Q: What is the target, and what is the starting binder?

A: The target is an ABM domain-containing protein, possibly just one domain of it, and the binder is a nanobody, numbered sequentially along its chain. All structures and outcomes here are predictions, not experimental measurements.

Target: MYARITHVKMTDVKAAVERINENKHLMTEMTGWISSRIVQVSDDEAMGIGFFQTKEDYEASEEQFGKIMGVMKDFMAGPPDVKSGNVLFHHEA

Starting nanobody: EVQLVESGGGLVQAGGSLRLSCAASGSIDSFPLMGWYRQAPGKQRVVVASIGESGKIHYSNSVKGRFTISRDNAKNTVYLQMNSLKPEDTAVYYCWLLDGSWKVYWGQGTQVTVSS

Modelled complex:
């Protein structure tokens, strides 16, 4: 399992999330995509976490991720900070 | 590869003005978003202003009404006109540009010092 972590300064976090909800089909088009979460970490900061079955699926998703970022670009106050890596611990209720 | 060159910083008295510029060189000629961050001593980088290729602008509350961001797409250059400067505006100012592949490029930083 592999993850993309995206930290973004936003002009309006809730409006950005609403725009993503209107376009969430863009996520389902990514092969090997498992789930995503968007966390508001402060009034003007969002952190997105996307999970993929394999690193290869994550790498193949990069073009589609660009489309998702394009949907939110009008709400970005600064550049995204993107990190990725292997999920080393996974435990569900 | 893209390189960013910042200029226009320096020492100025409170109430004065400075104009920062930041020019991109290299093979990339489309930047959906450009902007400025600043970092005061001992603090994290914070948003100052951003400007999109459509002309949509954002300012932080601390600079709104005093600073003006603009861009020249023919020169791949972003500008920050800083008026009514205050000692609290003292910081290293970093330009940043975001390309069409959503890769960010940062400038080296330029010092702005506002004396009282």
């Amino acid at each position: 399992m592999y993850a993309r972590i995206t930290h973004v300064k936003m002009t309006d976090v809730k409006a950005a999330v609403e725009r993503i909800n209107e376009n969430k089909h863009l996520m389902t088009e990514m092969t090997g995509w498992i789930s995503s979460r968007i966390v508001q970490v402060s009034d003007d900061e969002a952190m997105g976490i996307g999970f993929f079955q394999t690193k290869e699926d994550y790498e193949a998703s990069e073009e589609q991720f660009g489309k998702i970022m394009g949907v939110m670009k009008d709400f970005m106050a600064g550049p995204p900070d993107v990190k990725s890596g292997n999920v080393l611990f996974h435990h569900e209720a | 590869e893209v390189q960013l060159v910042e200029s226009g910083g320096g020492l100025v008295q409170a109430g004065g003005s400075l104009r920062l510029s930041c020019a991109a060189s290299g093979s990339i000629d489309s930047f959906p978003l450009m902007g400025w961050y600043r970092q005061a001593p001992g603090k994290q980088r914070v948003v100052v202003a951003s400007i999109g290729e459509s002309g949509k602008i954002h300012y932080s509350n601390s600079v709104k009404g005093r600073f003006t961001i603009s861009r020249d797409n023919a020169k791949n250059t972003v500008y920050l006109q800083m008026n009514s400067l205050k000692p609290e505006d003292t910081a290293v100012y970093y330009c940043w540009l975001l390309d069409g592949s959503w890769k960010v490029y940062w400038g080296q930083g330029t010092q702005v010092t506002v004396s009282s």

Q: Where is the site?

A: It spans the target's helical residues G66, M69, G70 and K73 to F75, the loop from M76 to P80, and K9, T11 and D44. The nanobody's CDR3 tryptophan W102 lies against the helix, its L33, Y37, W96 and L98 cover the loop, and its E53 forms a salt bridge with target K73.

Q: What do the nanobody changes P32I in CDR1 and G52N and H58Y in CDR2 do?

A: Together they are predicted to stabilize the complex, and this design becomes the incumbent. I32 reaches target K73 and N52 grazes D74, where neither old residue made steady contact. Y58 keeps histidine's contacts with target T11 and A77, and the longer side chain also meets K9 and hydrogen-bonds to D44. No change can be credited alone.

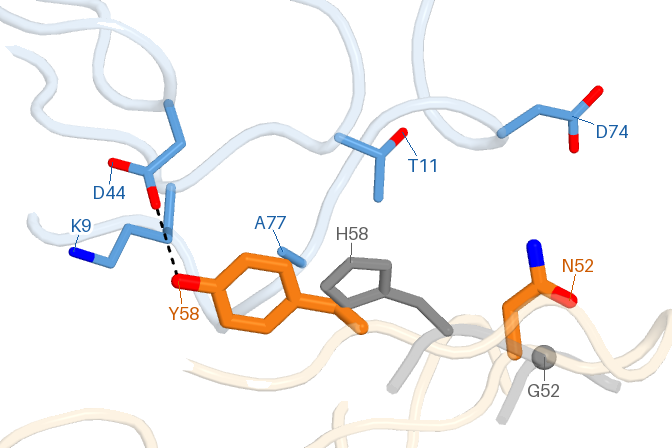
H58Y and G52N near target K9, T11, D44, D74 and A77, with old side chains gray, new ones orange and target residues blue. Only one of the repeated predictions is pictured each time, with dashes for its possible hydrogen bonds; some don't hold up in repeat predictions, and the text doesn't count them.

Q: What about N52K, with W96T and L98W in CDR3?

A: This is a far poorer predicted binder than the incumbent. K52 gains hydrogen bonds to the target backbone, and W98 spreads from P80 onto M69, M76 and P79. But the small T96 loses target G78, and the nanobody shifts, perhaps to accommodate the redistributed bulk.

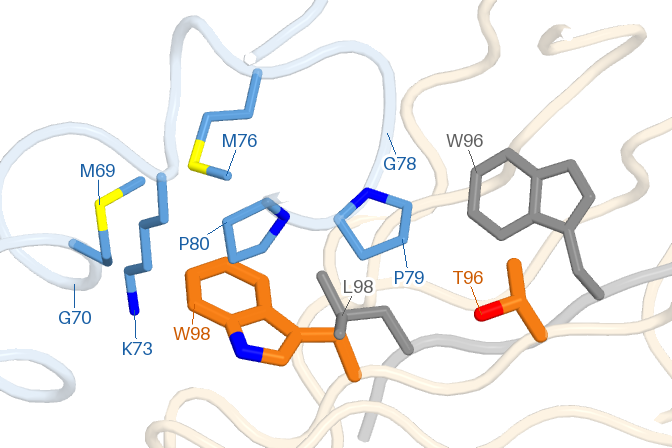
L98W and W96T beside target M69, M76 and G78 to P80.

Q: How does L33Y fare with S50G and W102M?

A: The trial is predicted to be strongly deleterious, with no reliable binding arrangement. In the incumbent, L33 covers target M76 to G78, S50 in CDR2 hydrogen-bonds to A77's backbone, and W102 to G66's. Neither glycine nor methionine can supply those side-chain bonds, which may contribute.

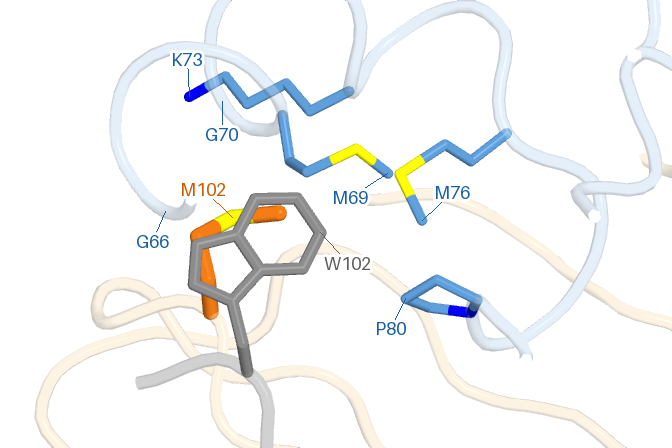
W102M by target G66, M69, G70 and M76.

Q: And S50T, Y58D and W96F?

A: They are predicted to be neutral, so the incumbent stays. T50 only brushes target A77, D58 retains just T11, and F96 holds P79 but not G78. New contacts from the nanobody's L98 and W102 may compensate.

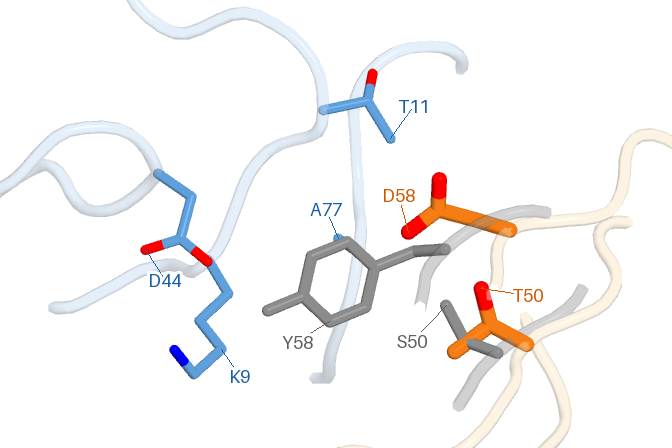
Y58D and S50T near target K9, T11, D44 and A77.

Q: What happens with L33F and K56Y?

A: The design is much less likely to bind, by the model. F33 trades target A77 and G78 for K73. In CDR2, K56 hydrogen-bonds to target T11 and D74's backbone, whereas Y56 finds no steady partner. Both rings may fit less well than the flexible chains they replace.

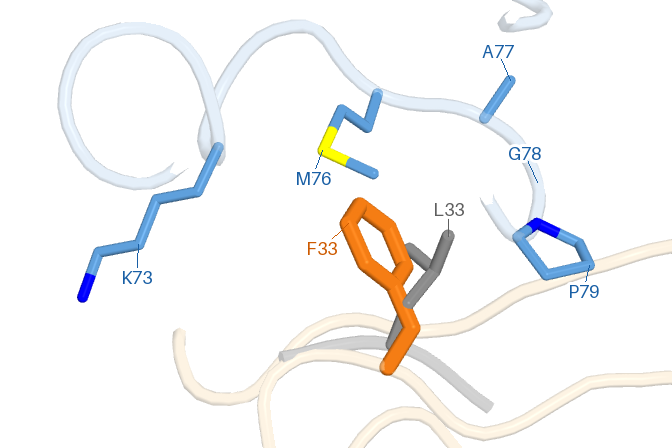
L33F beside target K73 and M76 to P79.

Q: What of S50Y, W96Y and V104I?

A: They are predicted to destabilize the complex severely, and no credible pose emerges. The original residues all meet the target's A77 to P79 stretch. A tyrosine may not fit where serine approaches the backbone so closely.

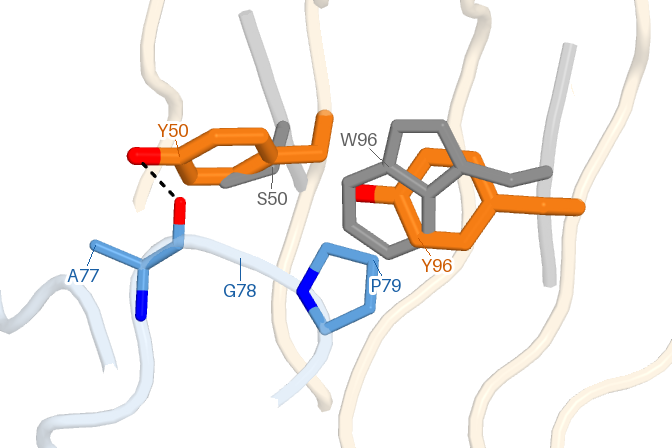
S50Y and W96Y near target A77, G78 and P79.

Q: How do L33M, K56P and Y58A compare?

A: This design is about as likely to bind as the incumbent, by the model, and is not kept. M33 holds target M76 and A77, P56 rests on D74, and A58 touches only A77. The hydrogen bonds of K56 and Y58 vanish, but new ones from nanobody N52 to K73's backbone and S54 to D74 may offset that.

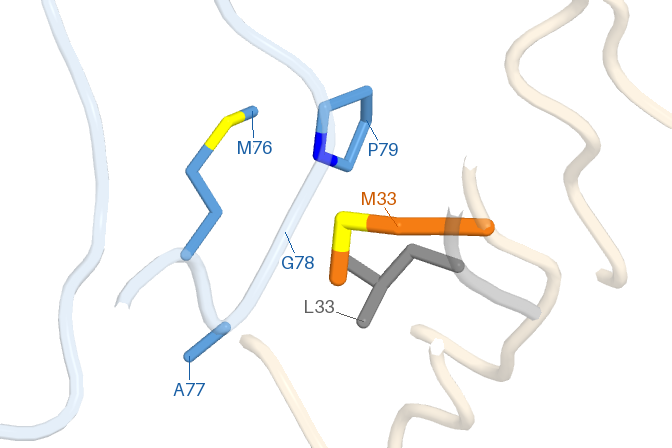
L33M against target M76 to P79.

Q: What comes of I32S, S50I and V104P?

A: The result is a much poorer predicted binder that cannot be placed with confidence. I32 touches target K73 and V104 touches P79 in the incumbent. Serine offers less packing surface, isoleucine cannot make S50's hydrogen bond, and proline may distort CDR3.

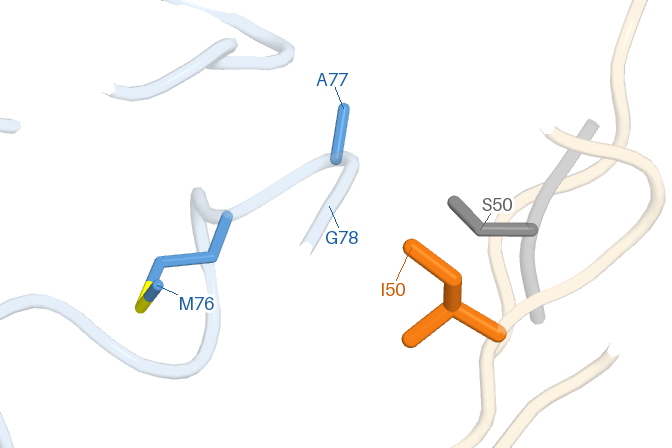
S50I beside target M76, A77 and G78.

Q: What about N52Y, Y58R and L98I?

A: The combination is predicted to be highly deleterious. Y52 gains bonds to the backbone of target D74 and M76, but R58 keeps only T11, and I98 moves from P80 to P79. The salt bridge from nanobody E53 to K73 also breaks, possibly outweighing the gains.

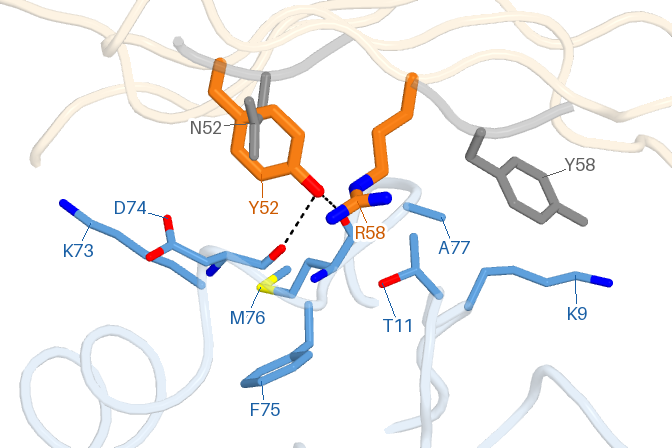
Y58R and N52Y near target K9, T11 and K73 to A77.

Q: And L33E, S50M and L98F?

A: Binding is far less likely, by the model, which finds no dependable pose. Glutamate brings a charge to where leucine covers the nonpolar target M76 to G78, methionine lacks serine's hydroxyl, and phenylalanine adds bulk by P80. Any could be responsible.

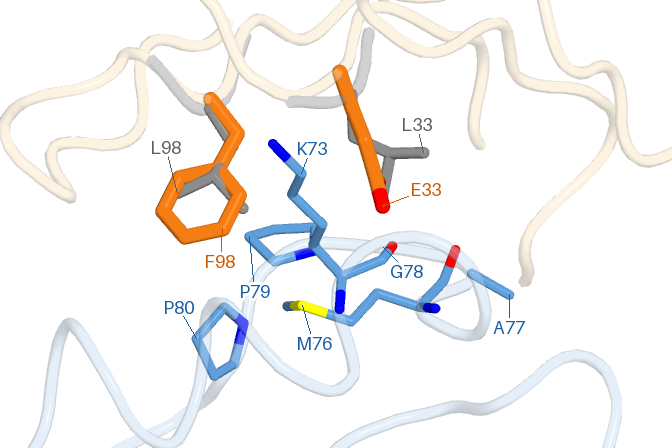
L33E and L98F along target K73 and M76 to P80.

Q: How does N52Y do with E53L and Y58H?

A: This trial is predicted to destabilize the complex greatly. Y52 bonds to the target backbone at K73, D74 and M76, but L53 cannot form the salt bridge, H58 loses K9 and D44, and the pose moves. Once more, extra bonds at 52 come with nanobody K56 losing its bond to T11.

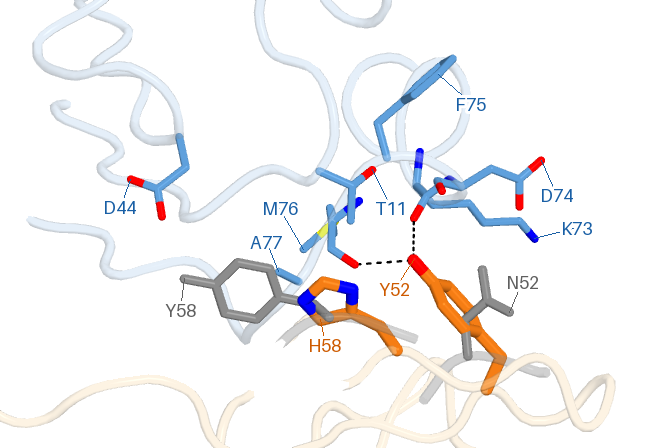
Y58H and N52Y near target T11, D44 and K73 to A77.

Q: What do S101K and V104T in CDR3 do?

A: They are predicted to be beneficial, and both carry forward in the new incumbent. Neither serine nor lysine at 101 steadily touches the target, and T104 sits on target P79 as valine does. The contacts do not explain the gain.

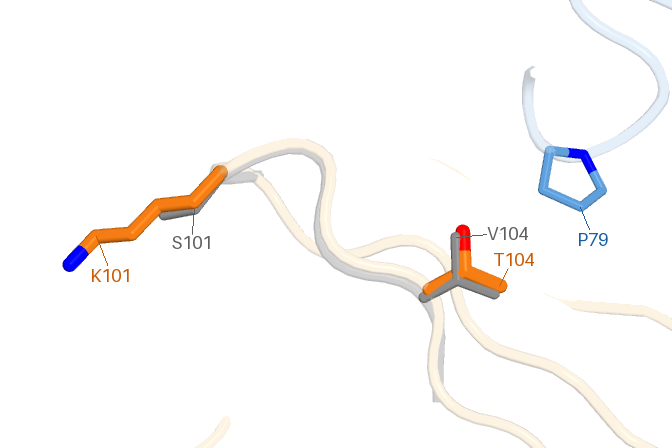
V104T and S101K, with target P79.

Q: What about L33F, Y58W and L98V?

A: They give a poorer predicted binder than the new incumbent. F33 again gives up target A77 and G78 for K73, and the shorter V98 meets P79 instead of P80. W58 touches K9 but, lacking tyrosine's hydroxyl, loses the bond to D44.

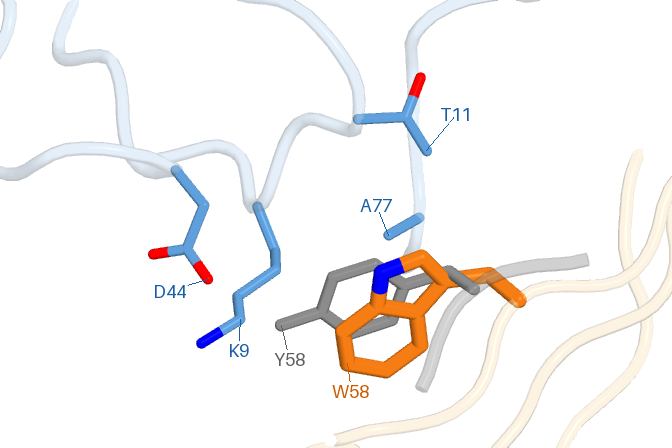
Y58W by target K9, T11, D44 and A77.

Q: How do S50W and W96F fare?

A: A large destabilization is predicted, with no trustworthy placement. The old residues meet target A77 to P79. Since W96F also appears in a neutral trial, suspicion falls on the bulky W50 crowding A77.

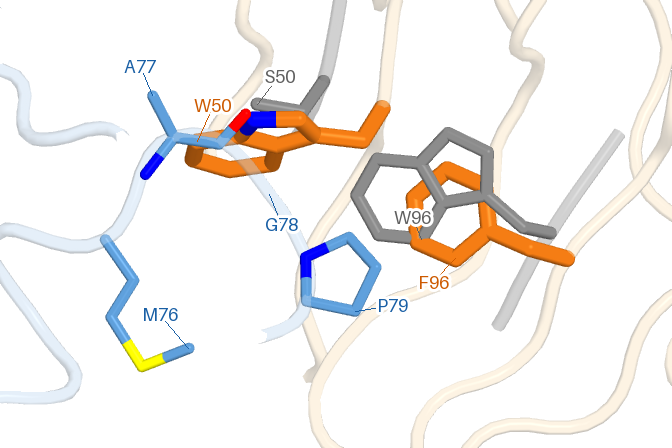
S50W and W96F against target M76 to P79.

Q: And S50N, E53Q and T104R?

A: The set is predicted to be markedly deleterious. N50 preserves the bond to target A77, and R104 keeps P79 while adding a bond to P80's backbone. However, uncharged Q53 merely skims K73, nanobody Y37 and L98 lose P79 and P80 respectively, and K56 loses its bond to D74. These losses plausibly dominate.

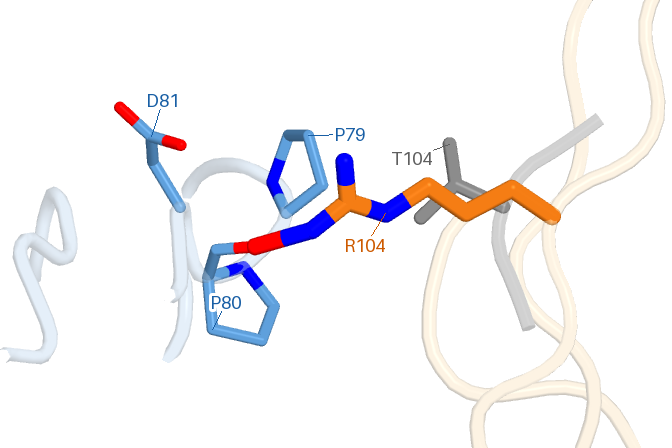
T104R near target P79, P80 and D81.

Q: What happens with K56Y and Y58W?

A: This pair makes binding less likely, by the model. Y56 loses lysine's bonds to target T11 and D74, while W58 gains K9 but drops D44. The added aromatic surface apparently does not repay the lost polar contacts.

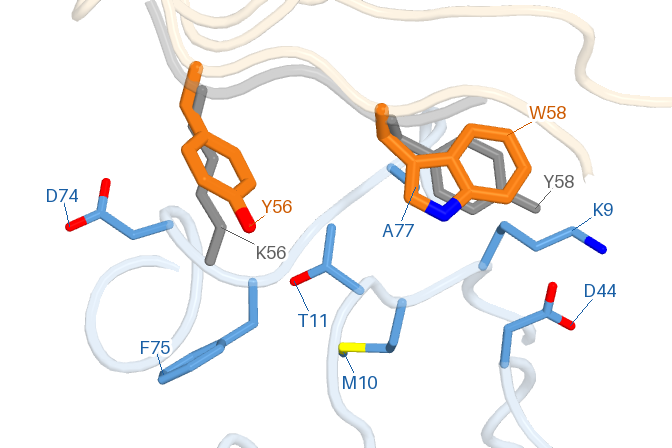
Y58W and K56Y near target K9, T11, D44, D74 and A77.

Q: Which design is best overall?

A: The one carrying P32I, G52N, H58Y, S101K and V104T. It is a far better predicted binder than the start, with a moderately confident interface.

Final nanobody: EVQLVESGGGLVQAGGSLRLSCAASGSIDSFILMGWYRQAPGKQRVVVASINESGKIYYSNSVKGRFTISRDNAKNTVYLQMNSLKPEDTAVYYCWLLDGKWKTYWGQGTQVTVSS

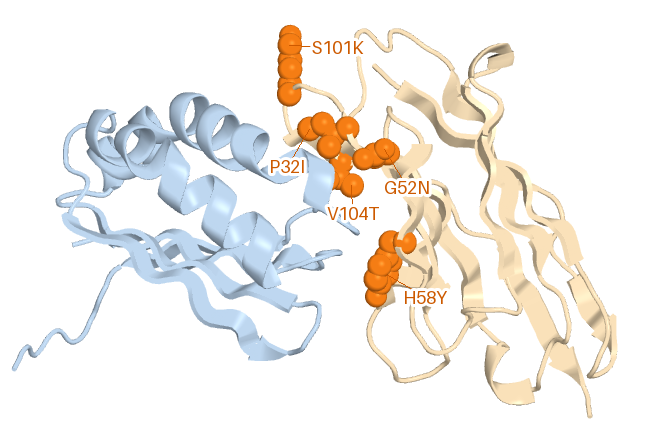
The whole final complex, with the target pale blue, the binder pale orange and side chains that differ from the start as orange spheres.

Q: What does this target want from a binder?

A: With changes always combined, single-position lessons are inferences. The predictions favor nonpolar cover for the target's M76 to P80 loop: a flexible aliphatic chain at nanobody position 33, an aromatic at 96 and leucine at 98, supported by Y37, T104 and W106. Against the helix they favor I32, W102 and an acidic residue at 53 facing target K73. Position 50 suits a small hydroxyl-bearing residue, serine or threonine, beside target A77. K56 and Y58 supply useful hydrogen bonds, though trials replacing them can break even.

The predictions disfavor bulk at 50, rings at 33 or 56, lysine or tyrosine at 52, and removing the charge at 53. Designs that gain backbone hydrogen bonds while disturbing the existing contacts are often poorer predicted binders.